# A nanobody against an SgcJ/EcaC family oxidoreductase

The target is an SgcJ/EcaC family oxidoreductase from Streptomyces phaeochromogenes.

Target sequence: MGSAGSALPQLKRLIQRQADAWNRGDGTAFANTYAEDAEFITFDGTHLRGRPEMARNFQIYFDHYTKGTRLVFTKVPVTLRYPTPTTAVMITNGCVANPGEPECRPDSHSVQTYVAAHRERGWELVSFQNTRVQNLLPPPRT

Starting nanobody, numbered sequentially along the chain: QVQLVESGGGLVQAGGSLRLSCAASGSTISTYTVGWYRQAPGKQRELVAAILGGRIIFYADSVKGRFTLSRDNAKNTVYLQMNSLKPEDTAVYYCNVVMSREYWGQGTQVTVSS

Predicted structure:
């Protein structure tokens, strides 16, 4: 039986590989940290399905939007739960730092949901969603 | 299996306009990443414009402000409106859709004369 202790070390290695791929701008390497059939949802609601779409999309993103930035995980995990013995749900906190800056952009703080499945090769990331932390407008009544 | 057919290429004078179409069959493409690429003789294929994950539109710097990407979901078709064409826009233009694998059209020639 796969155990809770086994998932966290492997999930941390996958997340480190993601940060490394982001930091060097490698879309294929980033997508390869996910299962072939994974579902990926960006902070703005863009839905990418499977490694080929993820790899292409991240390569465009890294070349044109995030060049030189660093992906930072600020808490891993916030939560780690096992709804079944072969399914893990992990919540993390993260942010992005601009080139040459030691701290993250204030508007980039975010919360991630990862879903992982235990398969023949161990734990694989099968779903991801990113929510950017935002201040909402005041309610319409005061 | 997805099939892509590009159309709308041709010969045009500099400053002119063309509208390229990419018609898809075999699967709905409206939520997937769709891109226009071009390849000039002796050069590598380059990305021109794309709809990323069916939501966000990207343009290469060389065409920004001159080219407009749009879609008609009812016709399962993506368009590239090319205005203010320059001789350096001369290339074969290809449509690409990324799903579980990449699908490519056969391309359409655009020639811009000075």
């Amino acid at each position: 039986m796969g155990s809770a202790g086994s998932a966290l070390p492997q999930l941390k290695r996958l997340i480190q590989r993601q940060a490394d791929a982001w930091n060097r701008g490698d879309g294929t390497a980033f997508a390869n940290t996910y299962a072939e059939d994974a579902e990926f949802i960006t902070f703005d609601g863009t839905h990418l399905r499977g490694r080929p779409e993820m790899a292409r999309n991240f390569q465009i993103y890294f070349d044109h939007y995030t060049k030189g930035t660093r992906l930072v995980f600020t808490k891993v995990p916030v939560t780690l739960r096992y709804p079944t013995p072969t399914t893990a749900v992990m919540i993390t906190n993260g942010c992005v730092a601009n080139p040459g800056e030691p701290e993250c952009r204030p508007d980039s703080h975010s919360v991630q949901t990862y879903v992982a499945a235990h398969r023949e090769r161990g734990w694989e990331l099968v779903s991801f969603q990113n929510t950017r932390v935002q201040n909402l407008l005041p309610p319409p009544r005061t | 299996q997805v099939q892509l057919v590009e159309s709308g290429g041709g010969l045009v004078q500099a400053g002119g306009s063309l509208r390229l179409s990419c018609a898809a069959s075999g699967s709905t493409i409206s939520t997937y990443t769709v891109g226009w690429y071009r390849q000039a003789p002796g050069k590598q294929r380059e990305l021109v414009a794309a709809i990323l994950g069916g939501r966000i539109i990207f343009y290469a710097d060389s065409v920004k402000g001159r080219f407009t990407l749009s879609r008609d979901n009812a016709k399962n078709t993506v368009y590239l409106q090319m205005n203010s064409l320059k001789p350096e826009d001369t290339a074969v233009y290809y449509c690409n859709v990324v799903m579980s694998r990449e699908y490519w059209g056969q391309g359409t020639q655009v020639t811009v004369s000075s």

All structures and changes in binding described here are computed predictions, not measurements.

## The binder's loops around the target helix at E53 and R56

What the binder substitutions V98->Y and E102->I do to predicted binding is weaken it greatly. In the starting design, CDR3 rests V98 against target P52, E53 and R56, while E102 forms a salt bridge with that same arginine. The mutant has no reliable pose. Tyrosine may be too bulky for the site and isoleucine cannot pair with a charge, but their effects cannot be separated.

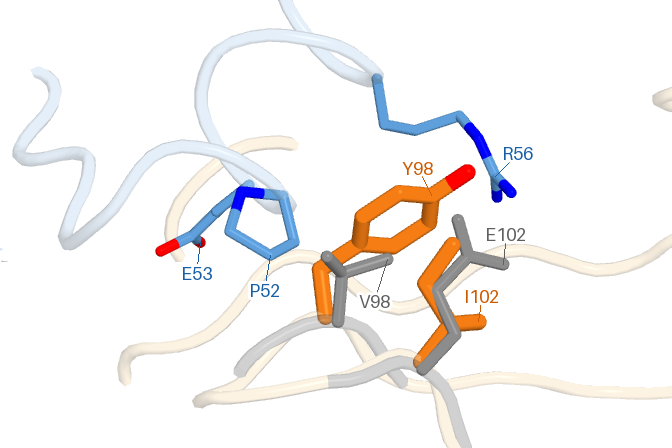
Binder V98->Y and E102->I are laid onto the parent's pose near target P52, E53 and R56, with old side chains gray, new ones orange and target residues blue. The close-ups each come from a single predicted structure, whose polar contacts are dashed; the description keeps to bonds found in a majority of the models.

Carrying T33->I and S100->N, the binder is expected to attach far less firmly. Its T33, in CDR1, hydrogen-bonds to target E53 and N57, whereas its S100 only grazes target E36 and P52. No dependable complex emerges. Losing the threonine hydroxyl is a plausible cause, although neither substitution is tested alone.

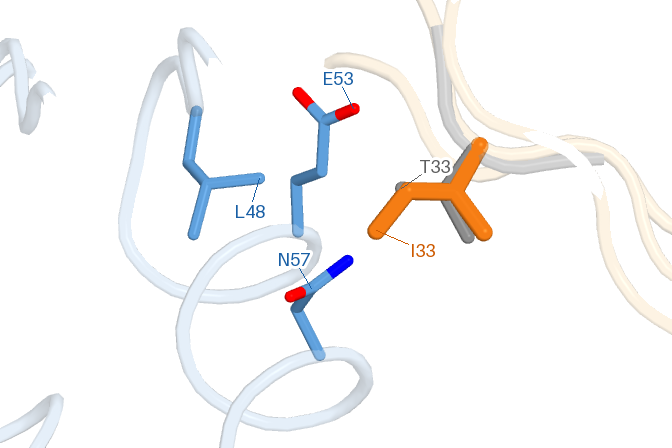
Binder T33->I is laid onto the parent's pose beside target L48, E53 and N57.

Once I56->V is introduced into the binder's CDR2, the modelled interaction weakens sharply, and the pose becomes uncertain. The isoleucine makes only glancing contact with target D44 and T46, and valine is just one carbon smaller. These contacts do not explain so large a loss.

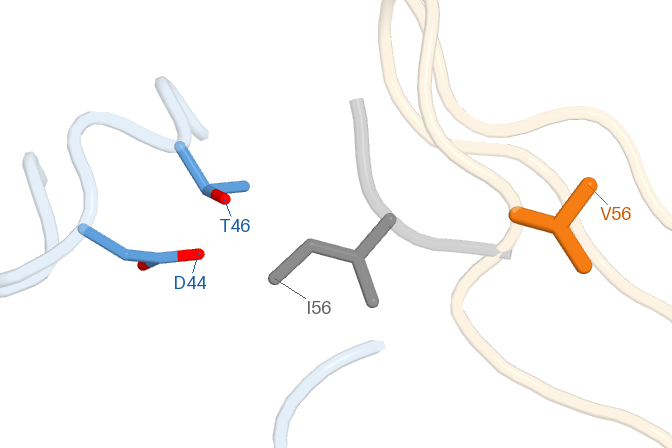
Binder I56->V is laid onto the parent's pose near target D44 and T46.

The thing to know about V98->I in the binder is that it strengthens the predicted interaction. Isoleucine still lies against target E53 and R56, though it gives up valine's packing with P52. Both of these charged target residues have nonpolar stems, which a slightly longer branched side chain may cover better. This mutant becomes the parent sequence, the design on which further substitutions are made.

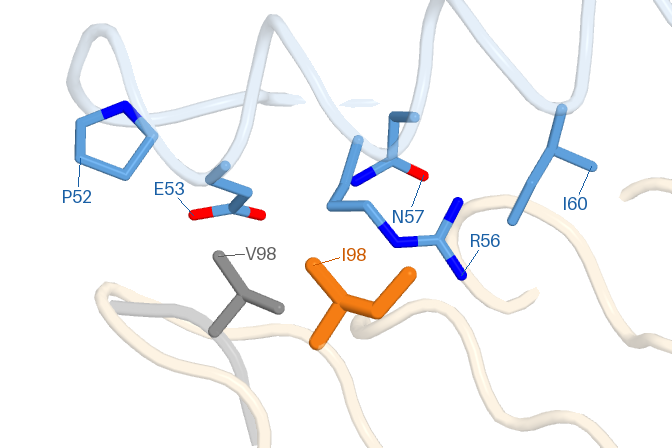
Binder V98->I is shown with target P52, E53, R56, N57 and I60.

Together, T33->S and I56->Y greatly weaken the binder's computed hold on the target. In the parent sequence, T33 hydrogen-bonds to target N57, and I56 now nestles against target D44 and Y65. Serine keeps a hydroxyl but lacks threonine's methyl group, while tyrosine needs more room than isoleucine. With no credible pose for the mutant, either could be responsible.

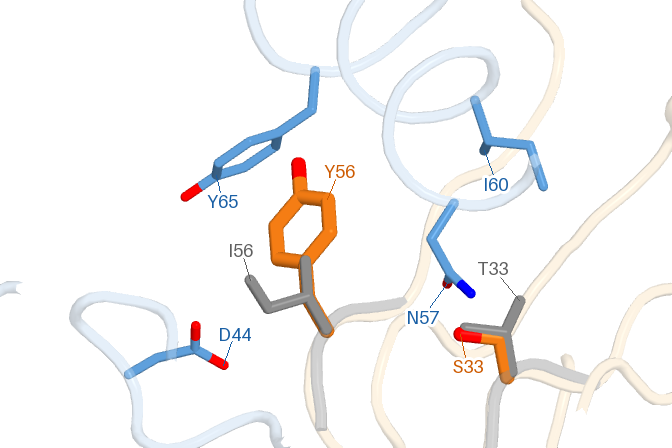
Binder T33->S and I56->Y are laid onto the parent's pose among target D44, N57, I60 and Y65.

With M99->H and E102->W, the binder is predicted to attach much less firmly. Its M99 merely brushes target E53, but its E102 both lies along target R56 and pairs with its charge. The mutant cannot be placed with confidence. Tryptophan can in principle stack on arginine, yet it offers no negative charge, which may matter more here than the histidine does.

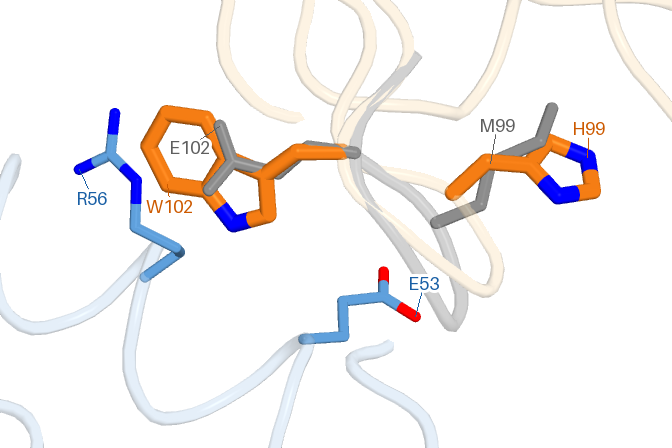
Binder E102->W and M99->H are laid onto the parent's pose beside target E53 and R56.

## CDR2 and the target surface from D44 to Y65

Once the binder takes on R55->E and E102->S, the predicted interaction weakens drastically and no pose is well supported. Binder R55 lies across target D44, G45 and T46, making a hydrogen bond to the backbone of D44 and a salt bridge to its side chain. Glutamate would face that aspartate with a like charge, while serine at 102 gives up the bridge to target R56. Either disruption might suffice.

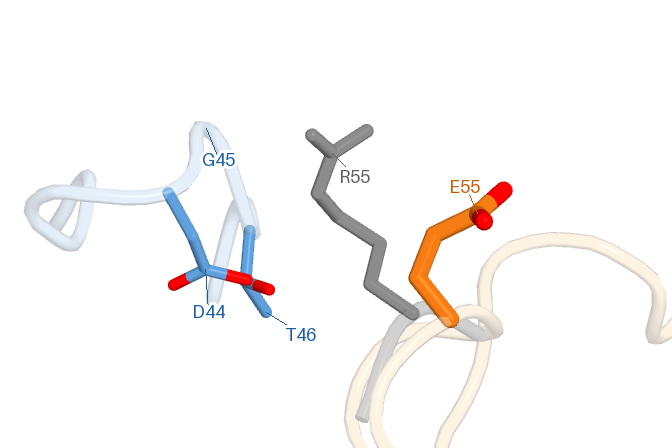
Binder R55->E is laid onto the parent's pose against target D44, G45 and T46.

The thing to know about the binder's L52->E is that it severely weakens the modelled interaction. The leucine sits against target I60 and Y61, a largely hydrophobic patch, and the mutant finds no convincing pose. A carboxylate there would probably shed water without gaining a compensating partner.

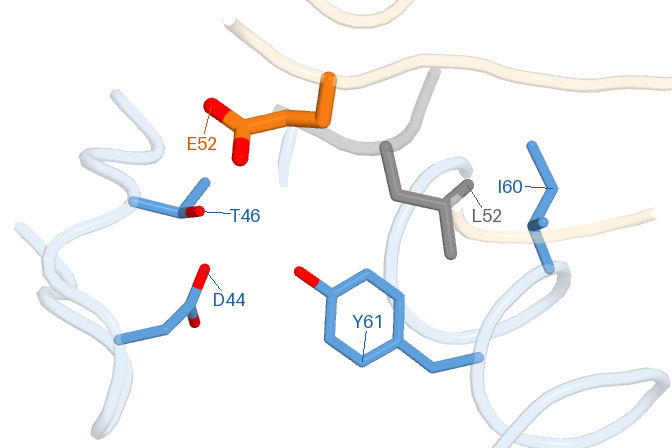
Binder L52->E is laid onto the parent's pose near target D44, T46, I60 and Y61.

What I56->G does to predicted binding is leave it about as it is. The binder's isoleucine touches target D44 and Y65, whereas glycine makes no lasting contact. Elsewhere, binder T31 gains a backbone hydrogen bond to target R49, and binder R55 stops packing against target T46. The isoleucine's contacts thus seem dispensable, but with no clear gain the parent sequence stays unchanged.

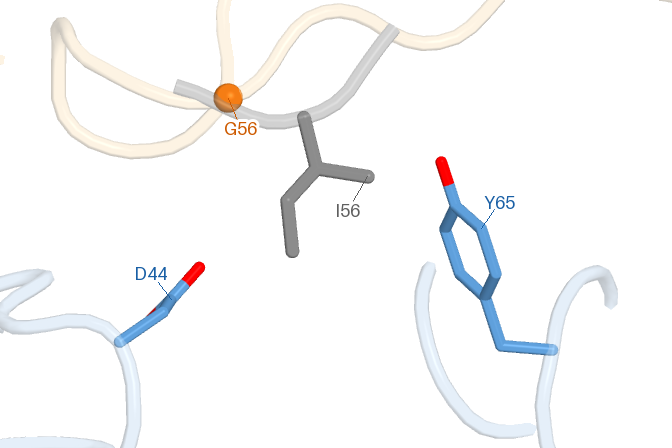
Binder I56->G is shown beside target D44 and Y65.

Carrying G53->V, the binder is expected to hold the target far less firmly. The glycine only skims target T46 and N57, yet its replacement leaves no trustworthy pose. Glycine fits tight spaces and permits backbone angles that valine disfavors, so this position may need either the clearance or the flexibility.

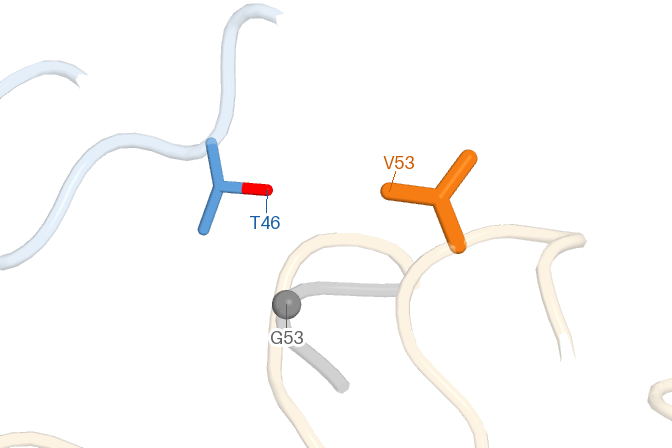
Binder G53->V is laid onto the parent's pose next to target T46.

When L52->Y and I98->L enter the binder together, the computed interaction weakens greatly. The first alters the side chain facing target I60 and Y61, and the second moves the branch point of the one facing target E53 and R56. Both could disturb a close fit, but the pose is too uncertain to apportion the loss.

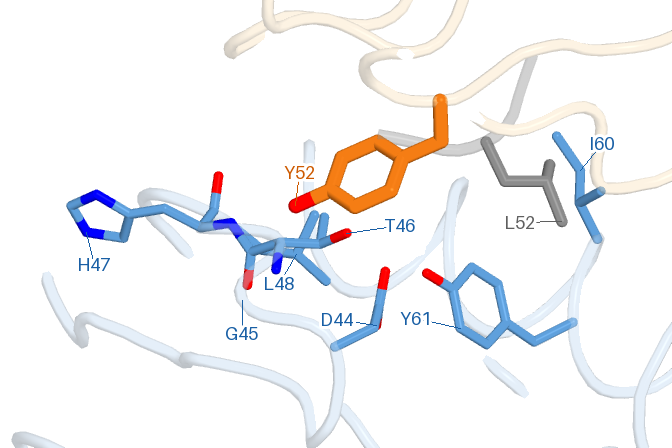
Binder L52->Y is laid onto the parent's pose near target D44 to L48, I60 and Y61.

The binder pair G53->P and I98->N also weakens the predicted interaction severely, leaving no secure pose. Proline restricts the backbone where glycine passes close to target T46 and N57. Asparagine puts a polar amide where isoleucine covers the stems of target E53 and R56. Both are plausible liabilities, and this mutant does not distinguish them.

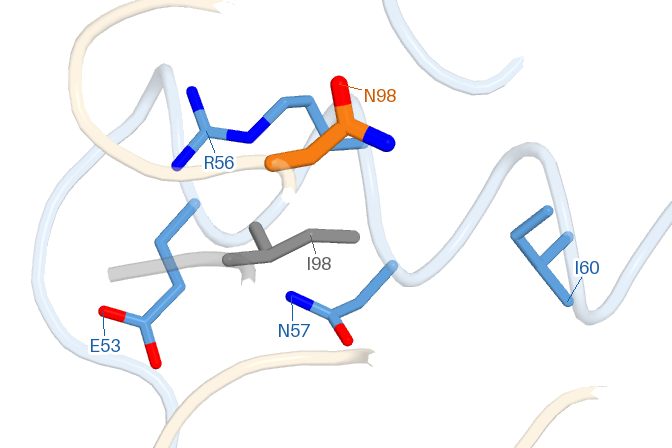
Binder I98->N is shown with target E53, R56, N57 and I60.

What I56->E does to modelled binding is weaken it. In place of the isoleucine's packing with target D44 and Y65, the binder now holds a negative charge close to D44. Since glycine is tolerated in the same parent sequence, repulsion is a likelier explanation than lost packing.

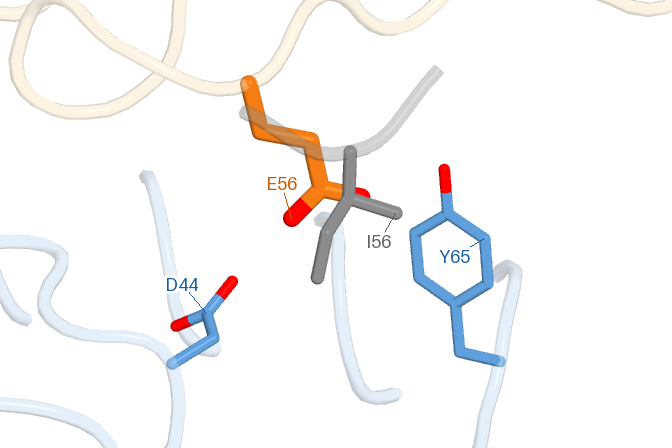
Binder I56->E is shown near target D44 and Y65.

## CDR3 beside target P52 and R56

Carrying S100->N and E102->D, the binder is predicted to attach more firmly. Its N100 grazes target P52 just as serine does, and its D102 keeps both the packing and the salt bridge with target R56. The shorter acid may hold that pair with less flexibility, but the contacts are unchanged and neither substitution can take sole credit. Both join I98 in the parent sequence.

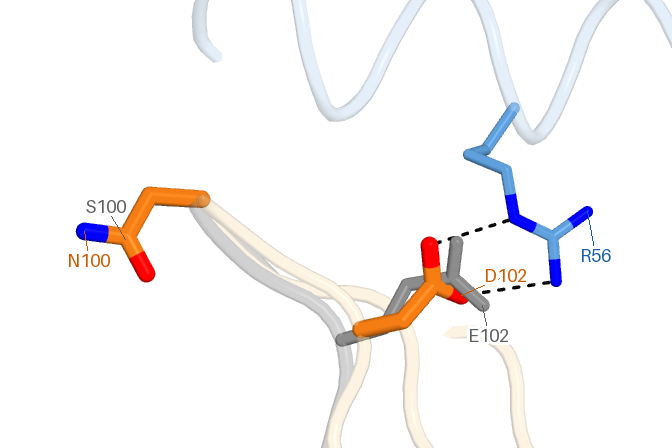
Binder E102->D and S100->N are shown with target R56.

## CDR2, CDR1 and the target's strands and aromatic residues

Once L52->Y is introduced on its own, the binder's computed interaction weakens sharply. In this parent sequence the leucine rests on target I60, and tyrosine again yields no reliable pose. The aromatic substitution is therefore enough to cause a large loss without I98->L. Taken with the glutamate mutant, this suggests a site suited to a nonpolar side chain of moderate size.

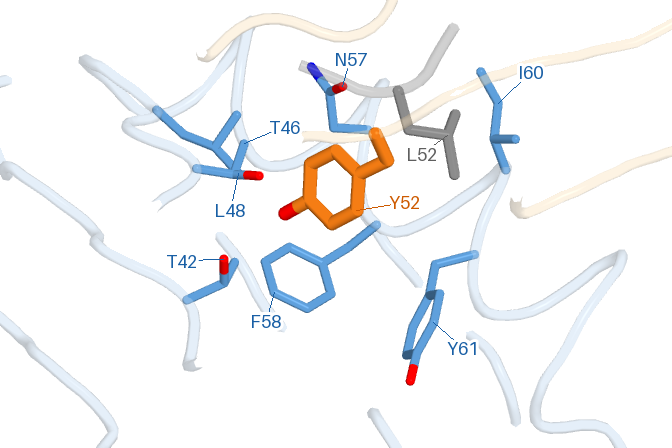
Binder L52->Y is shown among target T42, T46, L48, N57, F58, I60 and Y61.

The thing to know about R55->W with F58->W is that the pair weakens the predicted interaction. Binder W55 hydrogen-bonds to the backbone of target G45 but loses the arginine's packing on G45 and T46. Binder W58 meets target H64, as phenylalanine does. The larger rings bring no evident extra packing, and removing a positive charge near target D44 may contribute, though the two substitutions are not separated.

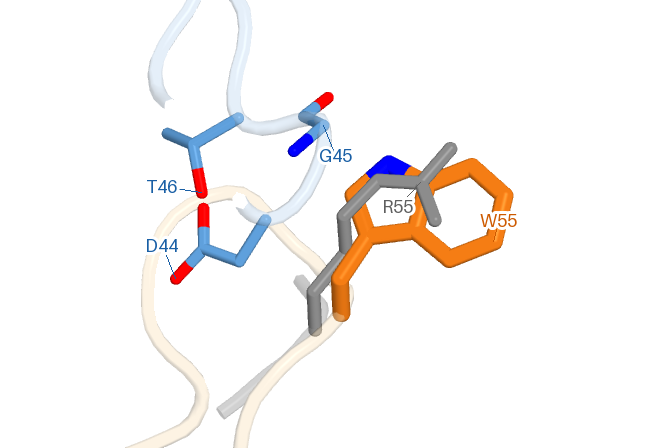
Binder R55->W is shown against target D44, G45 and T46.

What I56->K does to expected binding is strengthen it. The binder's isoleucine packs against target D44, whereas lysine only lightly touches D44 and Y61. Binder L52 also gains contact with target Y65, while binder L47 loses contact with target H64. No salt bridge appears, but a looser attraction to D44 would fit the opposite effect of glutamate, although charge cannot account for the valine result. K56 is carried into the parent sequence.

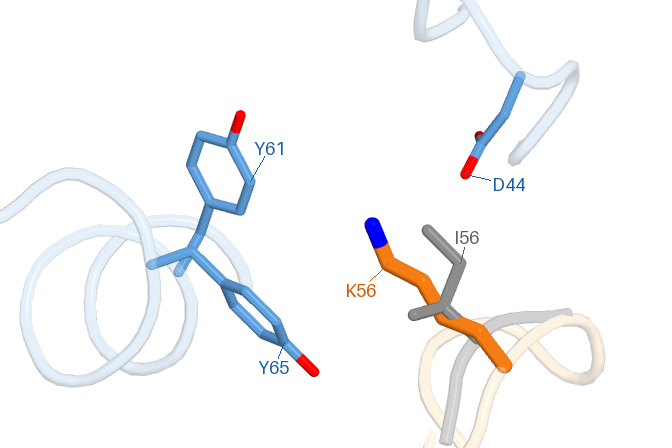
Binder I56->K is shown near target D44, Y61 and Y65.

With Y32->W and R55->N, the binder is predicted to attach less firmly. Its W32 lies against target R49 and E53, as tyrosine does. Its N55 hydrogen-bonds to target T46 and the G45 backbone, replacing the arginine's packing on those residues and its bond to the D44 backbone.

Elsewhere, binder T33 gains hydrogen bonds and packing with target E53, but binder L52 loses its packing on target Y65 and binder D102 its packing on target R56. The new polar contacts apparently fail to repay the losses, though neither substitution can be blamed alone, and the parent sequence stands.

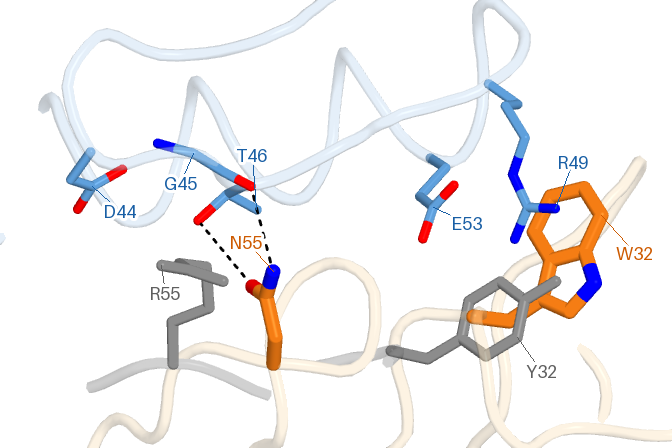
Binder R55->N and Y32->W are shown with target D44, G45, T46, R49 and E53.

## The interface as a whole

The best design combines I56->K, V98->I, S100->N and E102->D. It is predicted to bind far better than the starting nanobody, with moderate confidence in the modelled interface.

Final sequence: QVQLVESGGGLVQAGGSLRLSCAASGSTISTYTVGWYRQAPGKQRELVAAILGGRKIFYADSVKGRFTLSRDNAKNTVYLQMNSLKPEDTAVYYCNVIMNRDYWGQGTQVTVSS

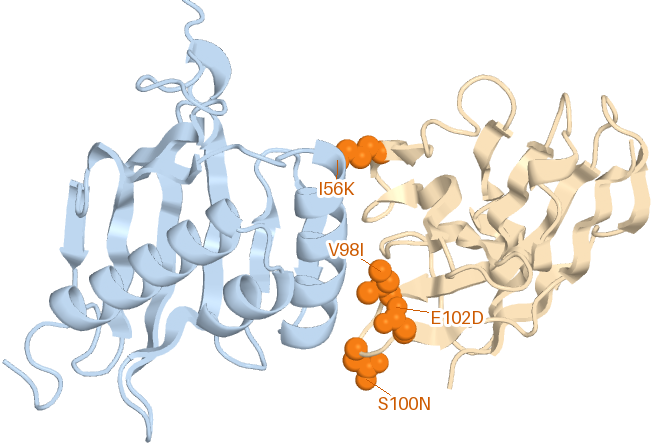
The whole final complex is shown with the target pale blue, the binder pale orange and the side chains that differ from the start as orange spheres.

The predictions favor a binder that surrounds target R56. Binder Y37 and N96 supply hydrogen bonds, I98 covers R56 and neighboring E53 with a branched nonpolar side chain, and an acid at 102 supplies the salt bridge, with aspartate favored in the company of N100. In CDR1, T31 and Y32 engage target R49, and T33 hydrogen-bonds to target N57. Every mutant that removes the acid at 102 or replaces T33 fares much worse, though each carries a second substitution.

In the binder's CDR2, the predictions favor leucine at 52 and retain phenylalanine at 58, facing the target helix that bears I60, H64 and Y65. They also favor glycine at 53, arginine at 55 lying across target D44 to T46, and lysine at 56 near D44. They argue against acids near D44, glutamate or tyrosine at binder 52, and valine at binder 53 or 56. No mutant that introduces a larger aromatic ring improves predicted binding, so this surface appears to reward close fit and complementary charge more than added bulk.